The target is the calponin-homology (CH) domain of rat filamin-C.

Target sequence: QTPKQRLLGWIQNKVPQLPITNFNRDWQDGKALGALVDNCAPGLCPDWEAWDPNQPVQNAREAMQQADDWLGVPQVIAPEEIVDPNVDEHSVMTYLSQFPKAKL

Starting nanobody, numbered sequentially rather than by an antibody scheme: QVQLVESGGGSVQAGGSLRLSCAASGYSISTSPMAWFRQAPGKGDERVAVILPLISSTNYADSVKGRFTISQDNAKNTVYLQMNSLKPEDTALYYCASLYKFPGEPLKENWGQGTQVTVSS

Co-folded model of the target and the binder:
Amino acid sequence: QTPKQRLLGWIQNKVPQLPITNFNRDWQDGKALGALVDNCAPGLCPDWEAWDPNQPVQNAREAMQQADDWLGVPQVIAPEEIVDPNVDEHSVMTYLSQFPKAKL
Amino acid sequence: QVQLVESGGGSVQAGGSLRLSCAASGYSISTSPMAWFRQAPGKGDERVAVILPLISSTNYADSVKGRFTISQDNAKNTVYLQMNSLKPEDTALYYCASLYKFPGEPLKENWGQGTQVTVSS
Repeated sequence: QTPKQRLLGWIQNKVPQLPITNFNRDWQDGKALGALVDNCAPGLCPDWEAWDPNQPVQNAREAMQQADDWLGVPQVIAPEEIVDPNVDEHSVMTYLSQFPKAKL
Repeated sequence: QVQLVESGGGSVQAGGSLRLSCAASGYSISTSPMAWFRQAPGKGDERVAVILPLISSTNYADSVKGRFTISQDNAKNTVYLQMNSLKPEDTALYYCASLYKFPGEPLKENWGQGTQVTVSS
């Protein structure tokens, strides 16, 4: 099992509410980030389901800032980058790979 | 009225201990993420300790691991920071923050004004 497959499997177990299958398209509205953050630590992004998918940068910024402030997940990419359709999926994986080892 | 009030700061010699308190009013801390931050002169804010009560998790900055302990007393609606083996570099304004949400309202942040800790060599 590859590192990509392990990370995806961990995320899928963590976020059962969303059908996450990749490290680009499924993250581009910022709501999967909010879901991941709140499921790791309930209360950090409690309204993520109601977040507007047409506000992707705002959503990503909120989720990433909360993960930084409360879980110690450094923002190794910008919110604008993670929601960009041209994002390098390895950059997204580098950021997300920090969550399994975050201070939970 | 939602409020956080810190206390317990003061001056202490290196190697000493202090216990900070963060008393919350207007909401229950039993389910709220709570954190201690510090701001030293000329430095940005540092997250020192976090408590996530819903998952029974505590986390610490590497600079304070093994020396500081965050805890809470739900009956007193208060979060504590026990600081042992204090060093001069721990000198800072220490303040607490929480997240809370009332039904039908957006998530809100609550920040205290801080309590000064000074550690002399």

All structures and binding effects here are computed, not measured, and may be mistaken.

## Candidate 1

What does P33K/M34I/S98Y do? Binder P33 in CDR1 rests against target G43, L44 and W70, while binder M34 and S98 only graze W70.

Prediction: The candidate ranks worse and has no reliable pose. Lysine may suit proline's largely nonpolar site poorly, but the three substitutions cannot be separated.

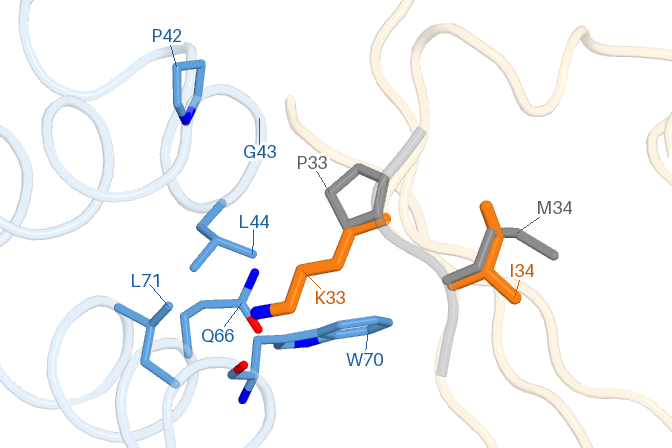
P33K and M34I near target G43, L44 and W70, with old side chains gray, new ones orange and target residues blue. Each close-up shows one of several predicted models, with close polar atoms joined by dashes; a bond that most other predictions lack is treated as absent in the text.

## Candidate 2

How does L52R/I55P/K101Q compare? Binder L52 brushes target A41 and L71, I55 lies against target P42, and K101 touches target P46 and forms a salt bridge with D47.

Prediction: The ranking is about unchanged, and the parent sequence stays. In a shifted pose, P55 and Q101 lack steady contacts. Binder R52 meets target L104 and binder R47 pairs with target D68, which may help offset the losses.

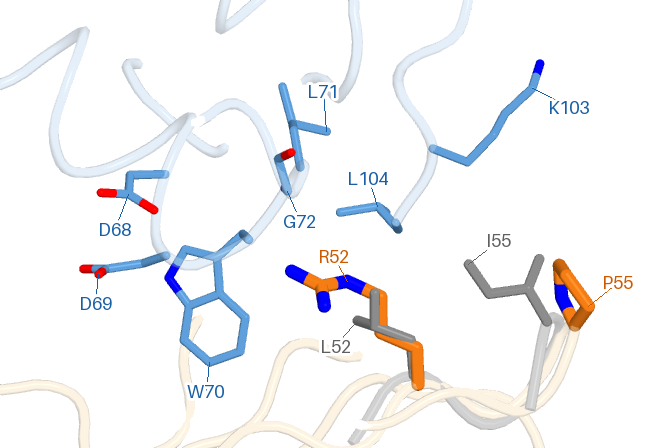
L52R and I55P with target L71, K103 and L104.

## Candidate 3

What follows from L99I/P106I in CDR3? Binder L99 packs against target L44 and W70, and P106 barely reaches target D47.

Prediction: The pair is predicted to weaken binding, and its pose is uncertain. Isoleucine's earlier branch may fit poorly at 99, or losing proline may loosen the loop.

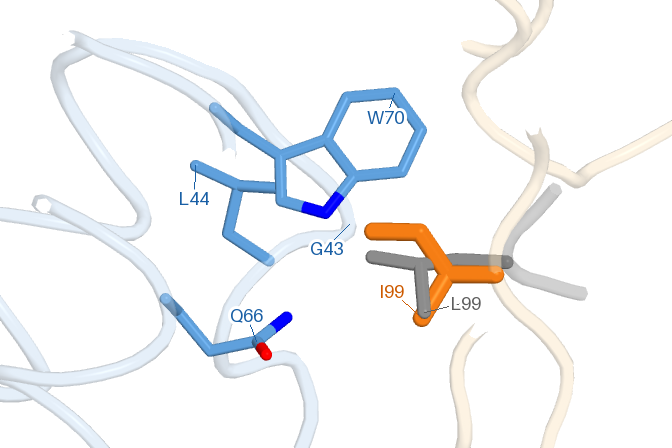
L99I beside target L44 and W70.

## Candidate 4

What is the effect of L107K? Binder L107 sits against target P46.

Prediction: This is a large predicted loss, with no dependable pose. Leucine probably covers the nonpolar proline ring better than a flexible, charged lysine can.

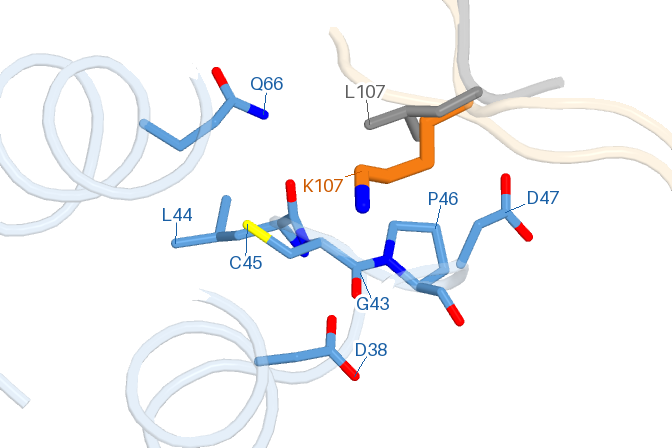
L107K near target P46 and D47.

## Candidate 5

How does S98D fare? Binder S98 makes only glancing contact with target W70.

Prediction: It ranks far worse and finds no convincing pose. So faint a contact does not explain this, though a charge at the base of CDR3 might disturb the loop.

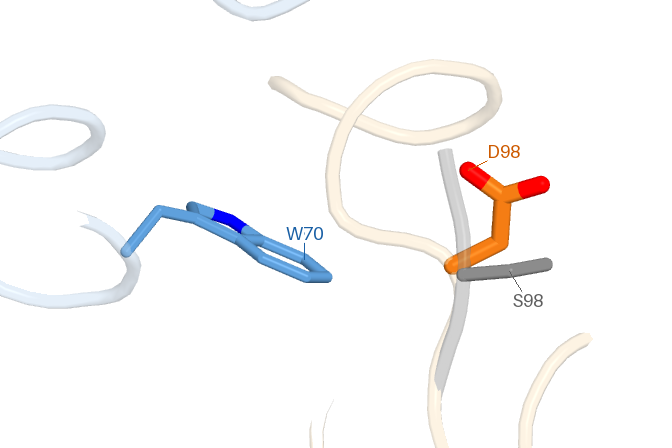
S98D with target W70.

## Candidate 6

What happens with L52A? Binder L52 in CDR2 lightly touches target A41 and L71.

Prediction: Binding is predicted to weaken sharply, and the pose is unresolved. Since arginine was tolerated here in candidate 2, the position may need a long side chain to fill space or support CDR2.

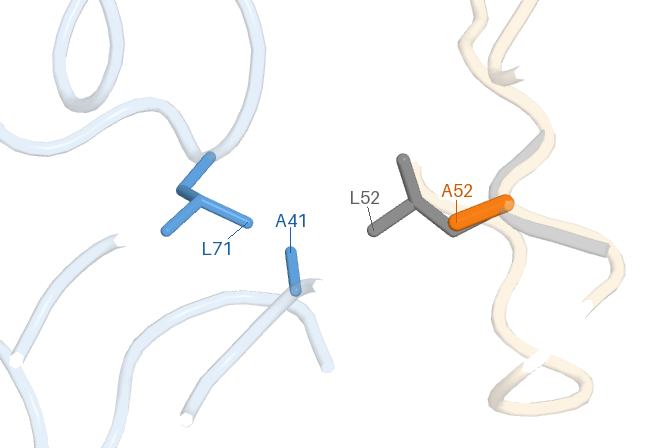
L52A near target A41 and L71.

## Candidate 7

What does A97V change? Binder A97 just reaches target W70.

Prediction: The result is a predicted gain, and this becomes the parent sequence. V97 packs against W70, so its extra methyl groups probably close a small gap beside the indole ring.

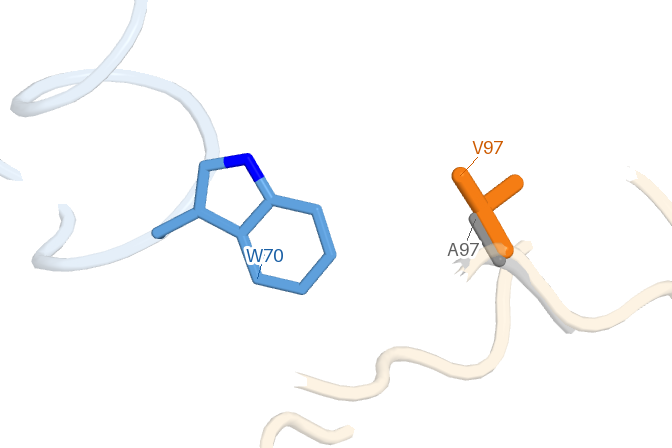
A97V beside target W70.

## Candidate 8

Where does I55D rank? Binder I55 now lies against target A41 and P42.

Prediction: It ranks far worse, without a trustworthy pose. These nonpolar target residues offer a carboxylate little in return for shedding water, which may explain why aspartate is costly where uncharged proline was tolerated in candidate 2.

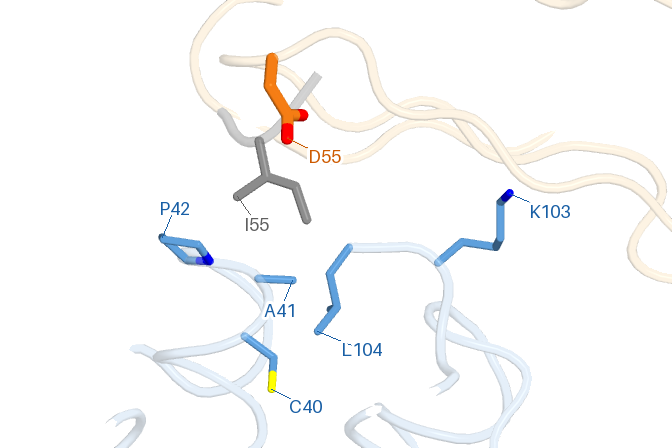
I55D near target A41 and P42.

## Candidate 9

What comes of I55L/L99Y? Binder I55 covers target A41 and P42, and L99 contacts target L44 and W70.

Prediction: A large predicted loss follows, and no pose is settled. Leucine changes the shape at 55, while tyrosine brings a ring and a hydroxyl to a nonpolar site. Either could be responsible.

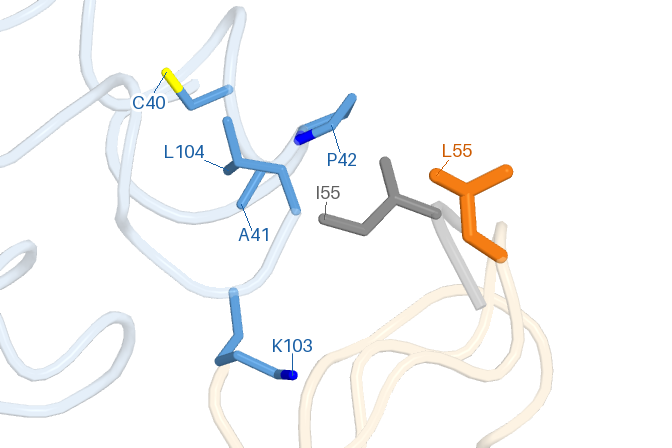
I55L near target A41 and P42.

## Candidate 10

How does I55F/N59E/V97L perform? Binder I55 touches target A41 and P42, N59 touches target K103, and V97 touches target W70.

Prediction: The combination is predicted to weaken binding greatly, leaving the pose in doubt. The larger side chains at 55 and 97 may crowd their sites, and any attraction between E59 and target K103 evidently does not compensate.

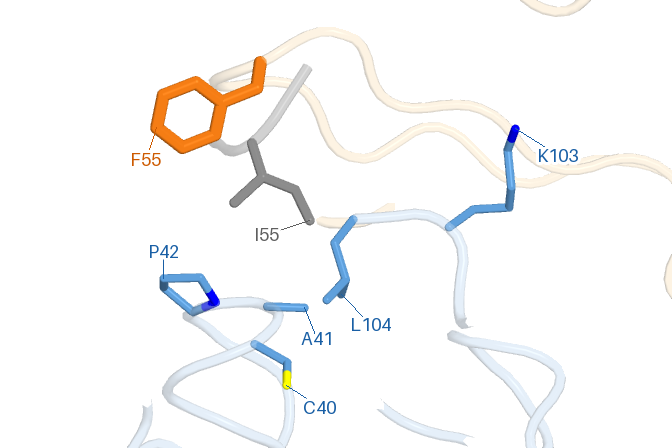
I55F with target A41, P42 and L104.

## Candidate 11

What does N59Y/E109R do? Binder N59 leans on target K103, while E109 has no lasting target contact.

Prediction: The candidate ranks better, and both substitutions enter the parent sequence. Y59 packs against target W70, L71 and K103 and hydrogen-bonds to the G72 backbone. R109 hydrogen-bonds to target Q66 and forms a salt bridge with D69. Both the broader packing and the positive charge facing an acidic helix plausibly help, though neither is tested alone.

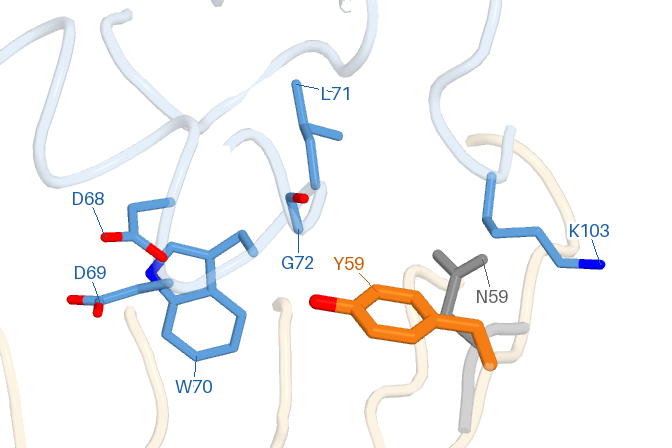
N59Y with target W70, L71, G72 and K103.

## Candidate 12

What is the outcome of L99R? Binder L99 rests on target L44 and W70.

Prediction: It ranks far worse. R99 keeps W70 and forms a salt bridge with target D69, but leaves L44. The pose shifts, and binder R47 loses its bonds to target D68. The new charge pair apparently cannot replace nonpolar packing at this site.

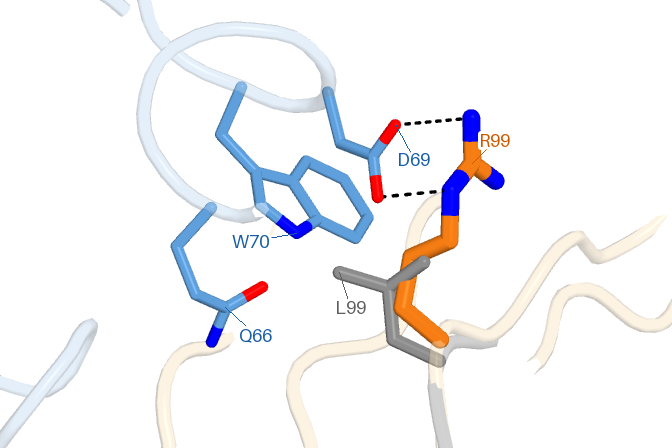
L99R with target Q66, D69 and W70.

## Candidate 13

How does A35L/I55M/Y59W compare? Binder A35 touches target W70, and I55 touches target A41. Binder Y59 contacts target W70, L71, K103 and the G72 backbone.

Prediction: This is a large predicted loss. L35 still meets W70, and M55 spreads over target C40, A41 and P42. However, the pose moves, W59 has no steady partner, and binder R109 loses its salt bridge to target D69. The combined bulk may displace the binder.

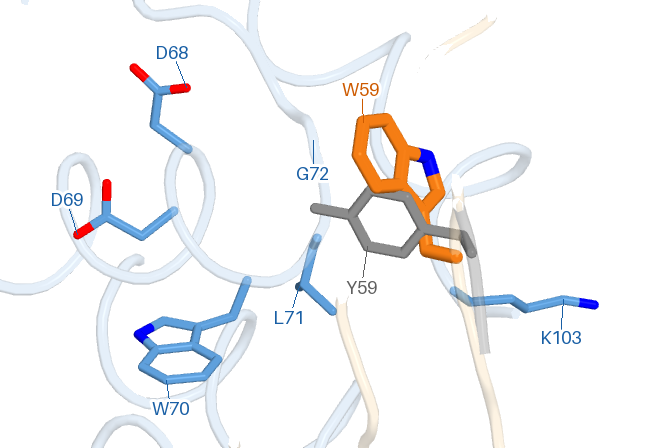
Y59W near target W70, L71 and K103.

## Candidate 14

What happens with A35K? Binder A35 in CDR1 sits against target W70.

Prediction: The substitution is predicted to strengthen binding and joins the parent sequence. K35 packs against W70 and hydrogen-bonds to the target D69 backbone. Lysine probably fits because its carbon chain can lie along the ring while its amine reaches a carbonyl. Binder R47 and V50 also gain contact with W70, although Y59 lets go of target W70, L71 and G72.

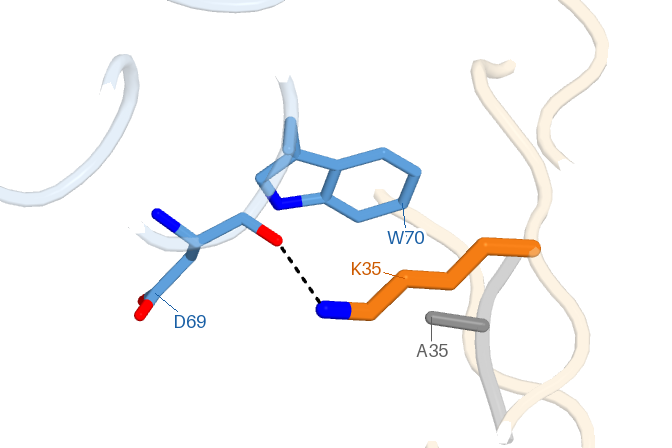
A35K with target D69 and W70.

## Candidate 15

What is the effect of S57W? Binder S57 currently has no consistent target contact.

Prediction: The ranking hardly moves, so the parent sequence is kept. W57 packs against target L71 and L104 and hydrogen-bonds to the A102 backbone. Meanwhile binder R47 and V50 lose target W70, and P33 loses target G43, which may cancel the benefit.

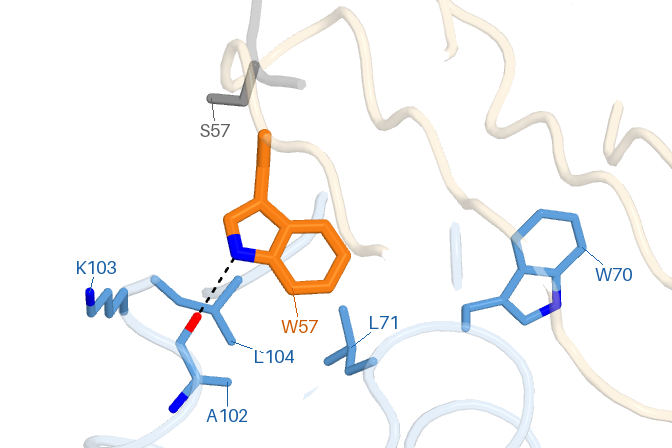
S57W with target L71, A102 and L104.

## Candidate 16

How does L54I/V97A/L99F fare? Binder L54 touches target P42, V97 touches target W70, and L99 touches target L44 and W70.

Prediction: It ranks better, and all three substitutions are kept. I54 retains P42, A97 only skims W70, and F99 packs against target L44, Q66 and W70. Binder K101 also reaches target E62. A flat ring without a hydroxyl may suit position 99, with the return to alanine at 97 making room, but no substitution can be credited alone.

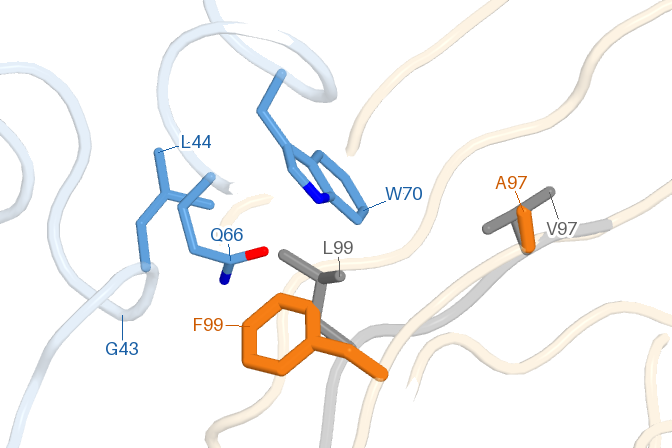
L99F and V97A with target L44, Q66 and W70.

## What the predictions favor

Candidate 16 is the best design overall. It carries A35K/L54I/N59Y/L99F/E109R, ranks far better than the start, and has a confidently predicted interface.

Final sequence: QVQLVESGGGSVQAGGSLRLSCAASGYSISTSPMKWFRQAPGKGDERVAVILPIISSTYYADSVKGRFTISQDNAKNTVYLQMNSLKPEDTALYYCASFYKFPGEPLKRNWGQGTQVTVSS

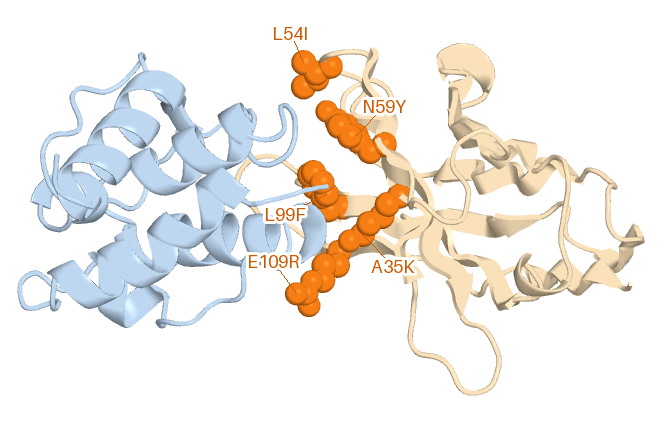
The final complex, with the target pale blue, the binder pale orange and side chains that differ from the start as orange spheres.

The predictions favor close packing around target W70 and L44, supplied by binder P33, V50 and a nonpolar residue at 99, ultimately phenylalanine. Binder K35 adds packing on W70 and, like R47, a hydrogen bond to the target backbone. Position 97 works with a small side chain: valine alongside L99, or alanine alongside F99.

Target A41, P42 and L104 take mostly nonpolar partners: a long side chain at binder 52, isoleucines at 54 and 55, and tyrosine at 59. Positive charge is favored facing the target's acidic residues, with binder K101 pairing with D47 and E62, and R109 with D69. Between them, binder L107 lies against target E62 and Q66.

The predictions argue against aspartate at binder 55 or 98, arginine at 99, lysine at 107 and alanine at 52. Enlarging several side chains together is also risky, and a new contact offers little if it displaces those around target W70.